The binder, an antibody Fv, covers a broad face of an FCP1 homology domain-containing protein from Methanobrevibacter. Helices, strands and loops all contribute to this surface, which mixes exposed aromatic rings with charged and polar side chains. All structures and binding effects here are predicted by computation rather than measured.

Target: MEIPKDKIILLDLNYTLIANSKEIRTMPLDKKIKSQKYETDLINLIKDNYVILITASPYRRSYKILRDIKEKTGFEPNESFWNFGRQPPALKKYWMENEVIPQHGDDGDKYLAIESNPATIRMYKKLGIEARPKGDFI

Starting design: VH: EVQLVESGGGLVQPGGSLRLSCAASGFDVNWHFIHWVRQAPGKGLEWVAKILAKFKTTYYADSVKGRFTISADTSKNTAYLQMNSLRAEDTAVYYCSRVDTLALGRYFLYWGQGTLVTVSS VL: DIQMTQSPSSLSASVGDRVTITCRASQDILFFLAWYQQKPGKAPKLLIYSADFLESGVPSRFSGSRSGTDFTLTISSLQPEDFATYYCQQYVGGPPYTFGQGTKVEIK

Computed backbone of the complex, before any changes:
Amino acid sequence: MEIPKDKIILLDLNYTLIANSKEIRTMPLDKKIKSQKYETDLINLIKDNYVILITASPYRRSYKILRDIKEKTGFEPNESFWNFGRQPPALKKYWMENEVIPQHGDDGDKYLAIESNPATIRMYKKLGIEARPKGDFI
Amino acid sequence: EVQLVESGGGLVQPGGSLRLSCAASGFDVNWHFIHWVRQAPGKGLEWVAKILAKFKTTYYADSVKGRFTISADTSKNTAYLQMNSLRAEDTAVYYCSRVDTLALGRYFLYWGQGTLVTVSS
Amino acid sequence: DIQMTQSPSSLSASVGDRVTITCRASQDILFFLAWYQQKPGKAPKLLIYSADFLESGVPSRFSGSRSGTDFTLTISSLQPEDFATYYCQQYVGGPPYTFGQGTKVEIK
């Protein structure tokens, strides 16, 4: 299934861009980032879109994780938003209402969310945004 | 290397017009917000406008809305600030700037050298 | 609009001094605060982003901290090249991105 190039992609990290989240879940932090593998098929599908990474991962890890993604795959999101101390979906709702929508507009048809968390998918739907798990595309 | 070079500043009378240019290199303006930030002599910094060329998305500070127009020519990798109905309070050094794309938001990492606009009769 | 209140507006200090500059936001901005250094006739230079992350190439004598809506830039041992004007800037949400009024650090 093809994604229109004018969609802004709202990309989840864990269980979405990270291919092996289940396998590394119990690893110590230092080993976890080192062992992370990424969905290159998903990257290839969205690399020509404007991509906003929105993740429950803590913001203090952001530099290390973004560097790791770039070093292993060459991929860089256009923007990213990280966890400052809330649980999803409230975390991602905050980012949508206070950062993404003010910057890019409130027309839900501009966006496509690729997301793993069912509560977050429902939150996106309430904003008029299509939200689907990575398995619908790869 | 990301570089930004402003040009087009000068002396203009109140009510006049001027167009500033921001020539970018080391990145594609189509994929990044380009900002204008100004600084009146002896004063602090004021954000003015931004554009994302890919979607033609523009935003303006209230102080310039209706008088200034930000645009981009992606074939020249250049952003522009068309300034109309200029006032004495628009006198400032105008910087173009790009934010950091790697993490954590819209802080201004890359700055040009600035171009001076003087509005005086 | 979010107002950023810097203090002091100016200070005089000697080489080797510990210098502290504060910035207060009029509402919660989380960690979305940057610090800039500006020397006369030059563009601002980013020092600190996300309240306490040191930009690459910036000396380790610079540090930032956050307590609620109060933010602090500290220079642990002032050097001759640190005499400049310093600005904080919030970048939470959409525009406008507002700056503090500036703090001029002068030689005593």

Numbering runs sequentially along each chain, not by an antibody scheme. Binder residues are marked heavy-chain or light-chain, and unmarked residues are the target's.

The first variant combines heavy-chain F33A and Y59L with light-chain L30G and G94H. Heavy-chain Phe33 rests on His104, and heavy-chain Tyr59 hydrogen-bonds to the backbone of Pro102 and Gln103. Light-chain Leu30 lies against Phe84 and Tyr94, while light-chain Gly94 grazes Asn98, Pro102 and Gln103. This variant is dropped, as it is predicted to bind far worse. The histidine meets Pro102 and Gln103, but the other mutated positions lose steady contact, which probably outweighs that gain.

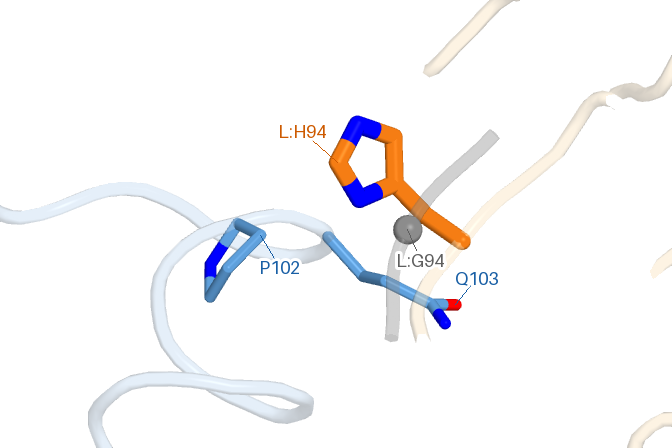
Light-chain G94H beside Pro102 and Gln103, with the old side chain gray, the new one orange and target residues blue. Each close-up shows one of several predicted models, with close polar atoms joined by dashes; only those that persist from model to model count as bonds in the text.

Heavy-chain L104R and R106N replace a leucine lying on Tyr59 and Trp82 and an arginine salt-bridged to Glu79 and Glu99. The predicted binding verdict is steady, so the working design stays. The new arginine reaches Leu66 and the asparagine hydrogen-bonds to Gln103, perhaps offsetting the lost contacts.

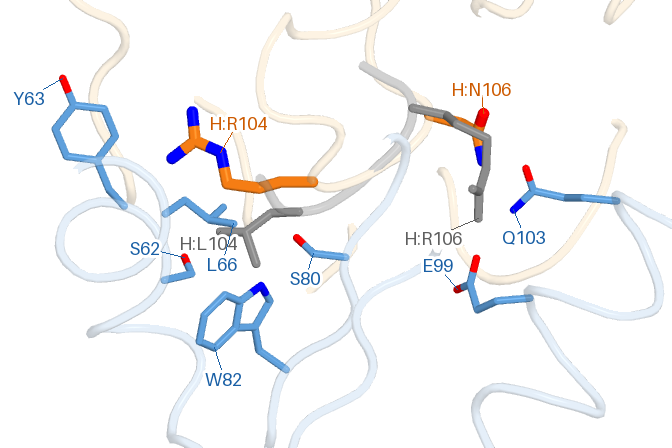
Heavy-chain L104R and R106N among Tyr63, Leu66, Trp82, Glu99 and Gln103.

Light-chain P96T changes a CDR-L3 proline with no lasting target contact. Predicted binding is up, and this becomes the working design. The threonine makes no steady contact either, but heavy-chain Phe33 gains Gln103, heavy-chain Thr101 gains Asn78, and the heavy-chain Ala103 backbone bonds to Ser80. Removing the rigid proline may let neighboring loops settle differently.

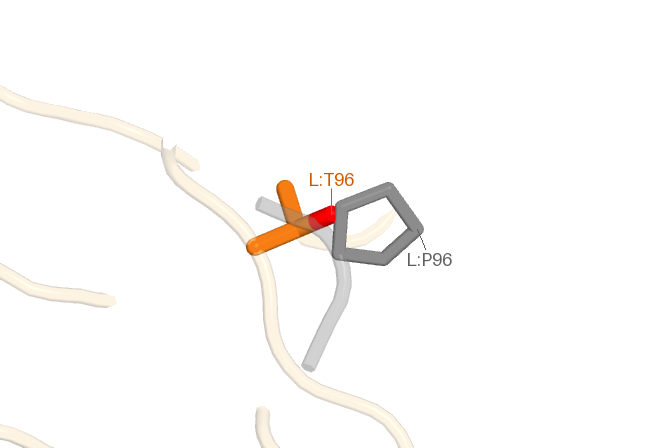
Light-chain P96T, with no target residue near enough to be drawn.

Heavy-chain K54P and F55V alter CDR-H2, where the lysine touches Tyr50 and the phenylalanine covers Ile8 and Tyr50. The variant is dropped, with far worse predicted binding. No reliable bound arrangement emerges, so new contacts cannot be read. Proline could distort the loop, and valine may be too short to replace the ring.

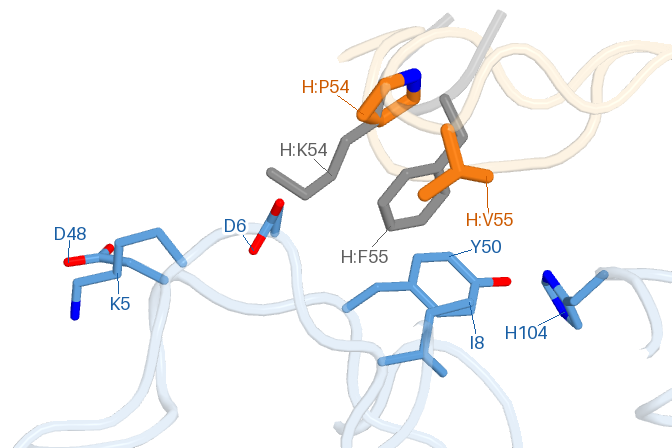
Heavy-chain K54P and F55V near Lys5, Asp6, Ile8 and Tyr50.

Heavy-chain T101N and A103Y change the threonine against Asn78 and the alanine whose backbone bonds to Ser80. The computed verdict is steady, and neither is kept. The asparagine meets Glu79, and the tyrosine lies on Tyr63 and Leu66 without the Ser80 bond, apparently an even trade.

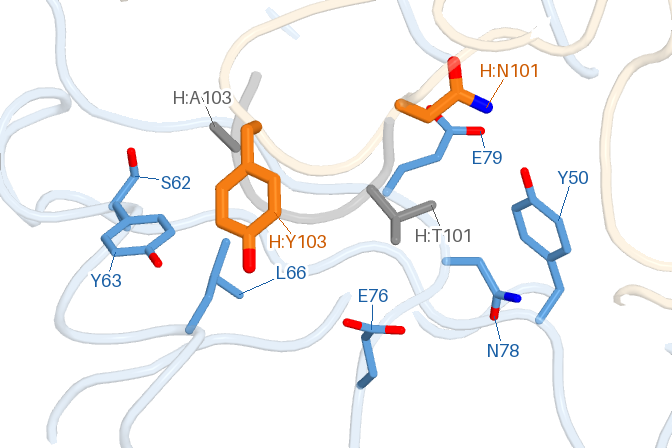
Heavy-chain T101N and A103Y with Tyr63, Leu66, Asn78 and Glu79.

Heavy-chain A103L changes that same Ser80-bonded alanine alone. Predicted binding is flat against the working design, which stands. The leucine touches Tyr63, and heavy-chain Thr101 leaves Asn78 for Glu79 and a backbone bond with Ser80. The loop seems to accommodate bulk here without profiting from it.

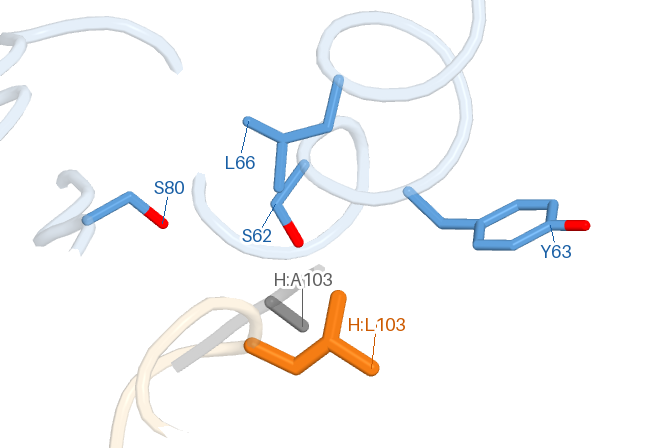
Heavy-chain A103L near Ser62, Tyr63, Leu66 and Ser80.

Heavy-chain L52A shortens a leucine resting on Tyr50, while light-chain F31L replaces a ring set against Tyr59 and Phe84. The pair is dropped, since modelled binding is far worse. The new leucine keeps both partners, whereas the alanine loses Tyr50. That lost hydrophobic contact is the likelier cause, though neither mutation is tested alone.

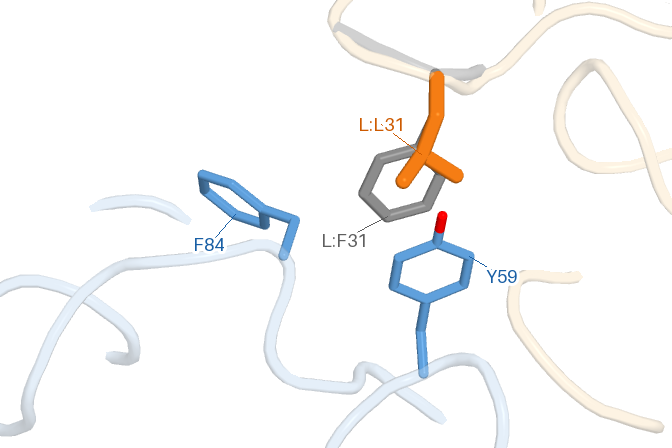
Light-chain F31L beside Tyr59 and Phe84.

Heavy-chain F33W, K54R, A103H and R106Y come together. The phenylalanine touches Gln103 and His104, the lysine touches Tyr50, the alanine backbone bonds to Ser80, and the arginine pairs with Glu79 and Glu99. The predicted verdict is improved, and all four enter the working design. The tryptophan keeps the old partners and hydrogen-bonds to Glu79, the new arginine bonds to the Lys5 backbone, and the histidine lies on Tyr63 and Leu66. The tyrosine bonds to Glu79 and meets Phe81 and Gln103. Larger side chains that both cover surface and donate hydrogen bonds plausibly suit this mixed face, but the credit cannot be divided.

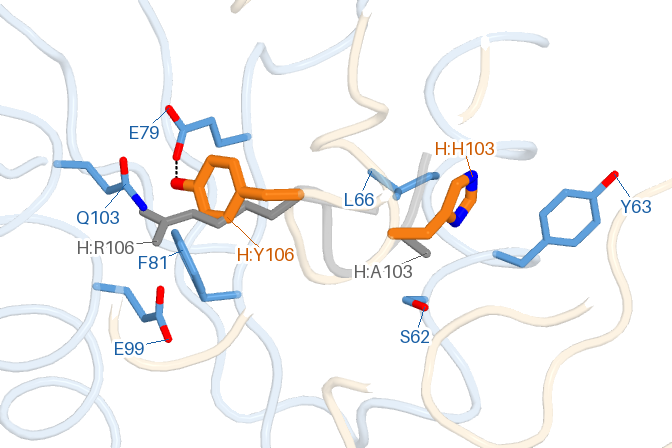
Heavy-chain R106Y and A103H with Tyr63, Leu66, Glu79, Phe81, Glu99 and Gln103.

Light-chain Y49D replaces a framework tyrosine that only brushes Tyr63. Computed binding is flat, and the mutation is left behind. The aspartate hydrogen-bonds to Tyr63, but light-chain Phe53 shifts from Tyr59 to Tyr63 and some CDR-H3 packing disappears, possibly canceling the benefit.

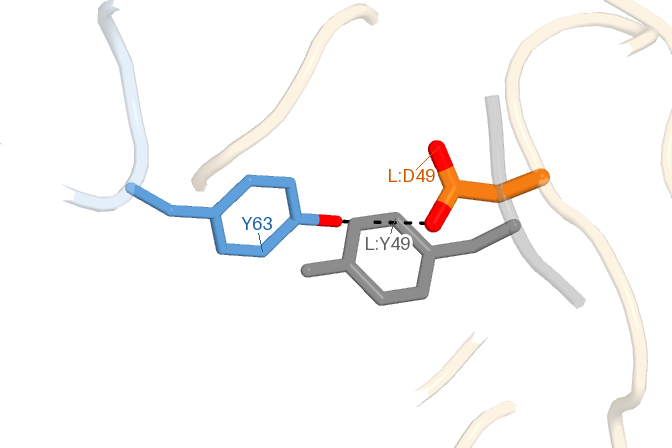
Light-chain Y49D beside Tyr63.

Heavy-chain T101N returns with light-chain L30I, F31I and V92N. The threonine bonds to the backbone of Asn78 and Ser80, the leucine and phenylalanine cover Phe84, Tyr94 and Tyr59, and the valine skims Tyr94 and Glu99. The variant brings no predicted gain or loss and is set aside. Heavy-chain Asn101 adds a bond to the Pro77 backbone and light-chain Asn92 bonds to Tyr94, while light-chain Phe53 loses Tyr59 and Arg60. Both isoleucines preserve the old contacts, suggesting that this aromatic patch accepts different hydrophobic shapes.

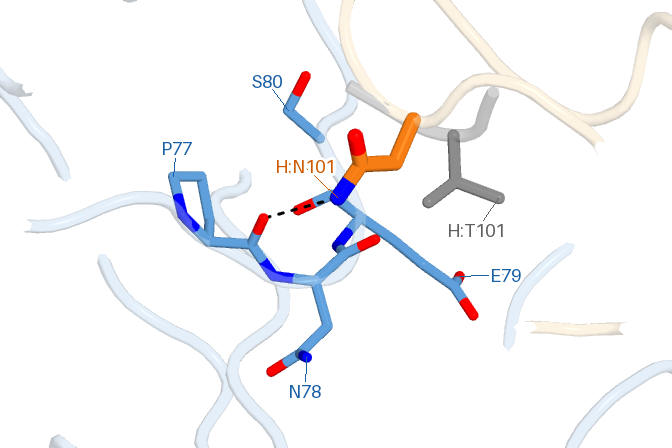
Heavy-chain T101N along Pro77, Asn78, Glu79 and Ser80.

Heavy-chain Y59L, now alone, removes the tyrosine bonded to the backbone of Pro102 and Gln103. The modelled verdict is steady, and the tyrosine stays. Leucine scarcely reaches either residue, so those bonds appear dispensable here. The first variant's loss therefore probably owes more to its other mutations.

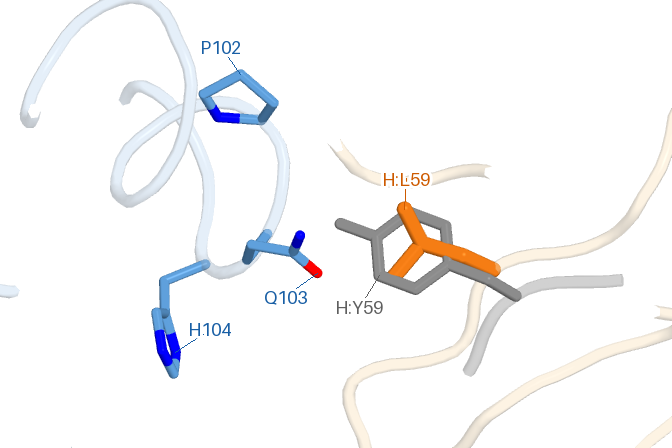
Heavy-chain Y59L near Pro102, Gln103 and His104.

Heavy-chain Y106K accompanies light-chain F53L, G94N and Y97N. The heavy-chain tyrosine engages Glu79, Phe81 and Gln103, the phenylalanine lies on Tyr59 and Arg60, and the glycine and light-chain tyrosine make glancing contact around Gln103. Predicted binding is flat, leaving the working design unchanged. The lysine pairs with Glu99, the leucine retains only Tyr59, light-chain Asn94 bonds to the Pro102 backbone, and light-chain Asn97 has no steady partner. New polar contacts may balance the lost rings.

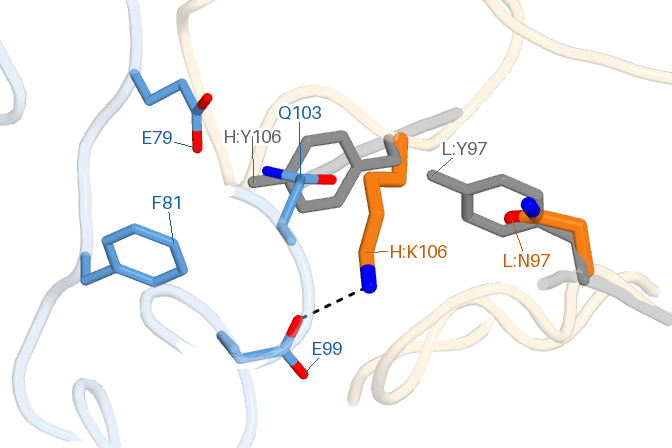
Heavy-chain Y106K and light-chain Y97N near Glu79, Phe81, Glu99 and Gln103.

Heavy-chain Y106R restores arginine in place of the tyrosine on Glu79, Phe81 and Gln103, while light-chain P95V replaces a proline grazing Pro102 and Gln103. This variant is a keeper, predicted to bind better, and becomes the working design. The arginine bridges Glu79 and Glu99, the valine sits against Pro102, and the heavy-chain Leu102 backbone bonds to Trp82. Charge pairing may help, but earlier arginine replacements were tolerated, so the valine could matter as much.

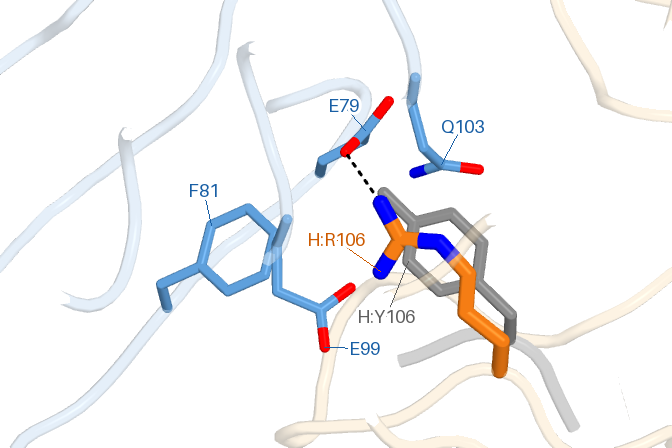
Heavy-chain Y106R with Glu79, Phe81, Glu99 and Gln103.

Heavy-chain L52I joins light-chain L30M, Y91S and G93A. The heavy-chain leucine rests on Tyr50 and the light-chain leucine on Phe84 and Tyr94. The tyrosine brushes Glu99, to which the glycine backbone bonds. The predicted verdict is worsened, and none is kept. The methionine and serine keep the old contacts, but the isoleucine hardly reaches Tyr50 and the alanine trades the Glu99 bond for contact with Asn98. Heavy-chain Leu102 also loses Glu76, Glu79 and Trp82. Any of these losses could contribute.

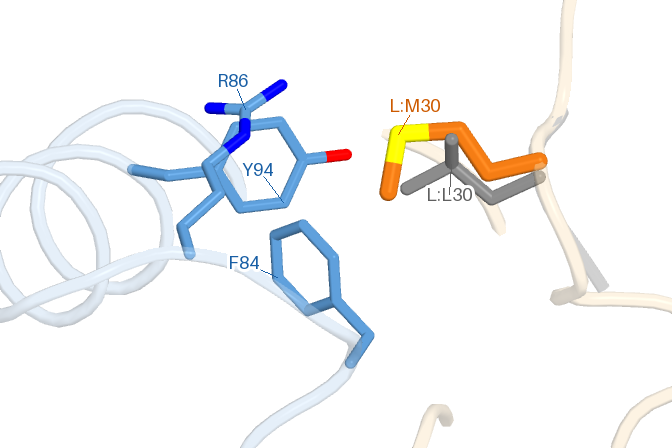
Light-chain L30M near Phe84, Arg86 and Tyr94.

The best design carries heavy-chain F33W, K54R and A103H with light-chain P95V and P96T. Its modelled interface is confident, and it is predicted to bind far better than the start.

Final design: VH: EVQLVESGGGLVQPGGSLRLSCAASGFDVNWHWIHWVRQAPGKGLEWVAKILARFKTTYYADSVKGRFTISADTSKNTAYLQMNSLRAEDTAVYYCSRVDTLHLGRYFLYWGQGTLVTVSS VL: DIQMTQSPSSLSASVGDRVTITCRASQDILFFLAWYQQKPGKAPKLLIYSADFLESGVPSRFSGSRSGTDFTLTISSLQPEDFATYYCQQYVGGVTYTFGQGTKVEIK

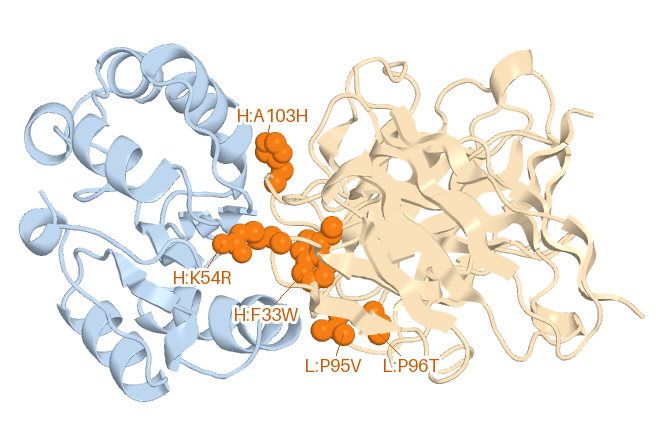
The final complex, with the target pale blue, the binder pale orange and side chains that differ from the start as orange spheres.

The predictions favor hydrophobic cover on the target's exposed rings. That means heavy-chain Leu52 and Phe55 around Tyr50 and Ile8, a large aromatic at heavy-chain 33 on Gln103 and His104, and sizable nonpolar residues at light-chain 30 and 31 on Tyr59, Phe84 and Tyr94. Heavy-chain Arg106 suits Glu79 and Glu99, though it is replaceable, and CDR-H3 contributes backbone bonds to Ser80 and Trp82.

The best models also have arginine at heavy-chain 54 and valine and threonine replacing the prolines at light-chain 95 and 96, although only P96T is tested alone. Heavy-chain 59, 101 and 103 appear tolerant. The changes to avoid, on evidence from combined mutations, are trimming the main hydrophobic contacts to alanine or glycine and disturbing CDR-H2 where it meets Tyr50.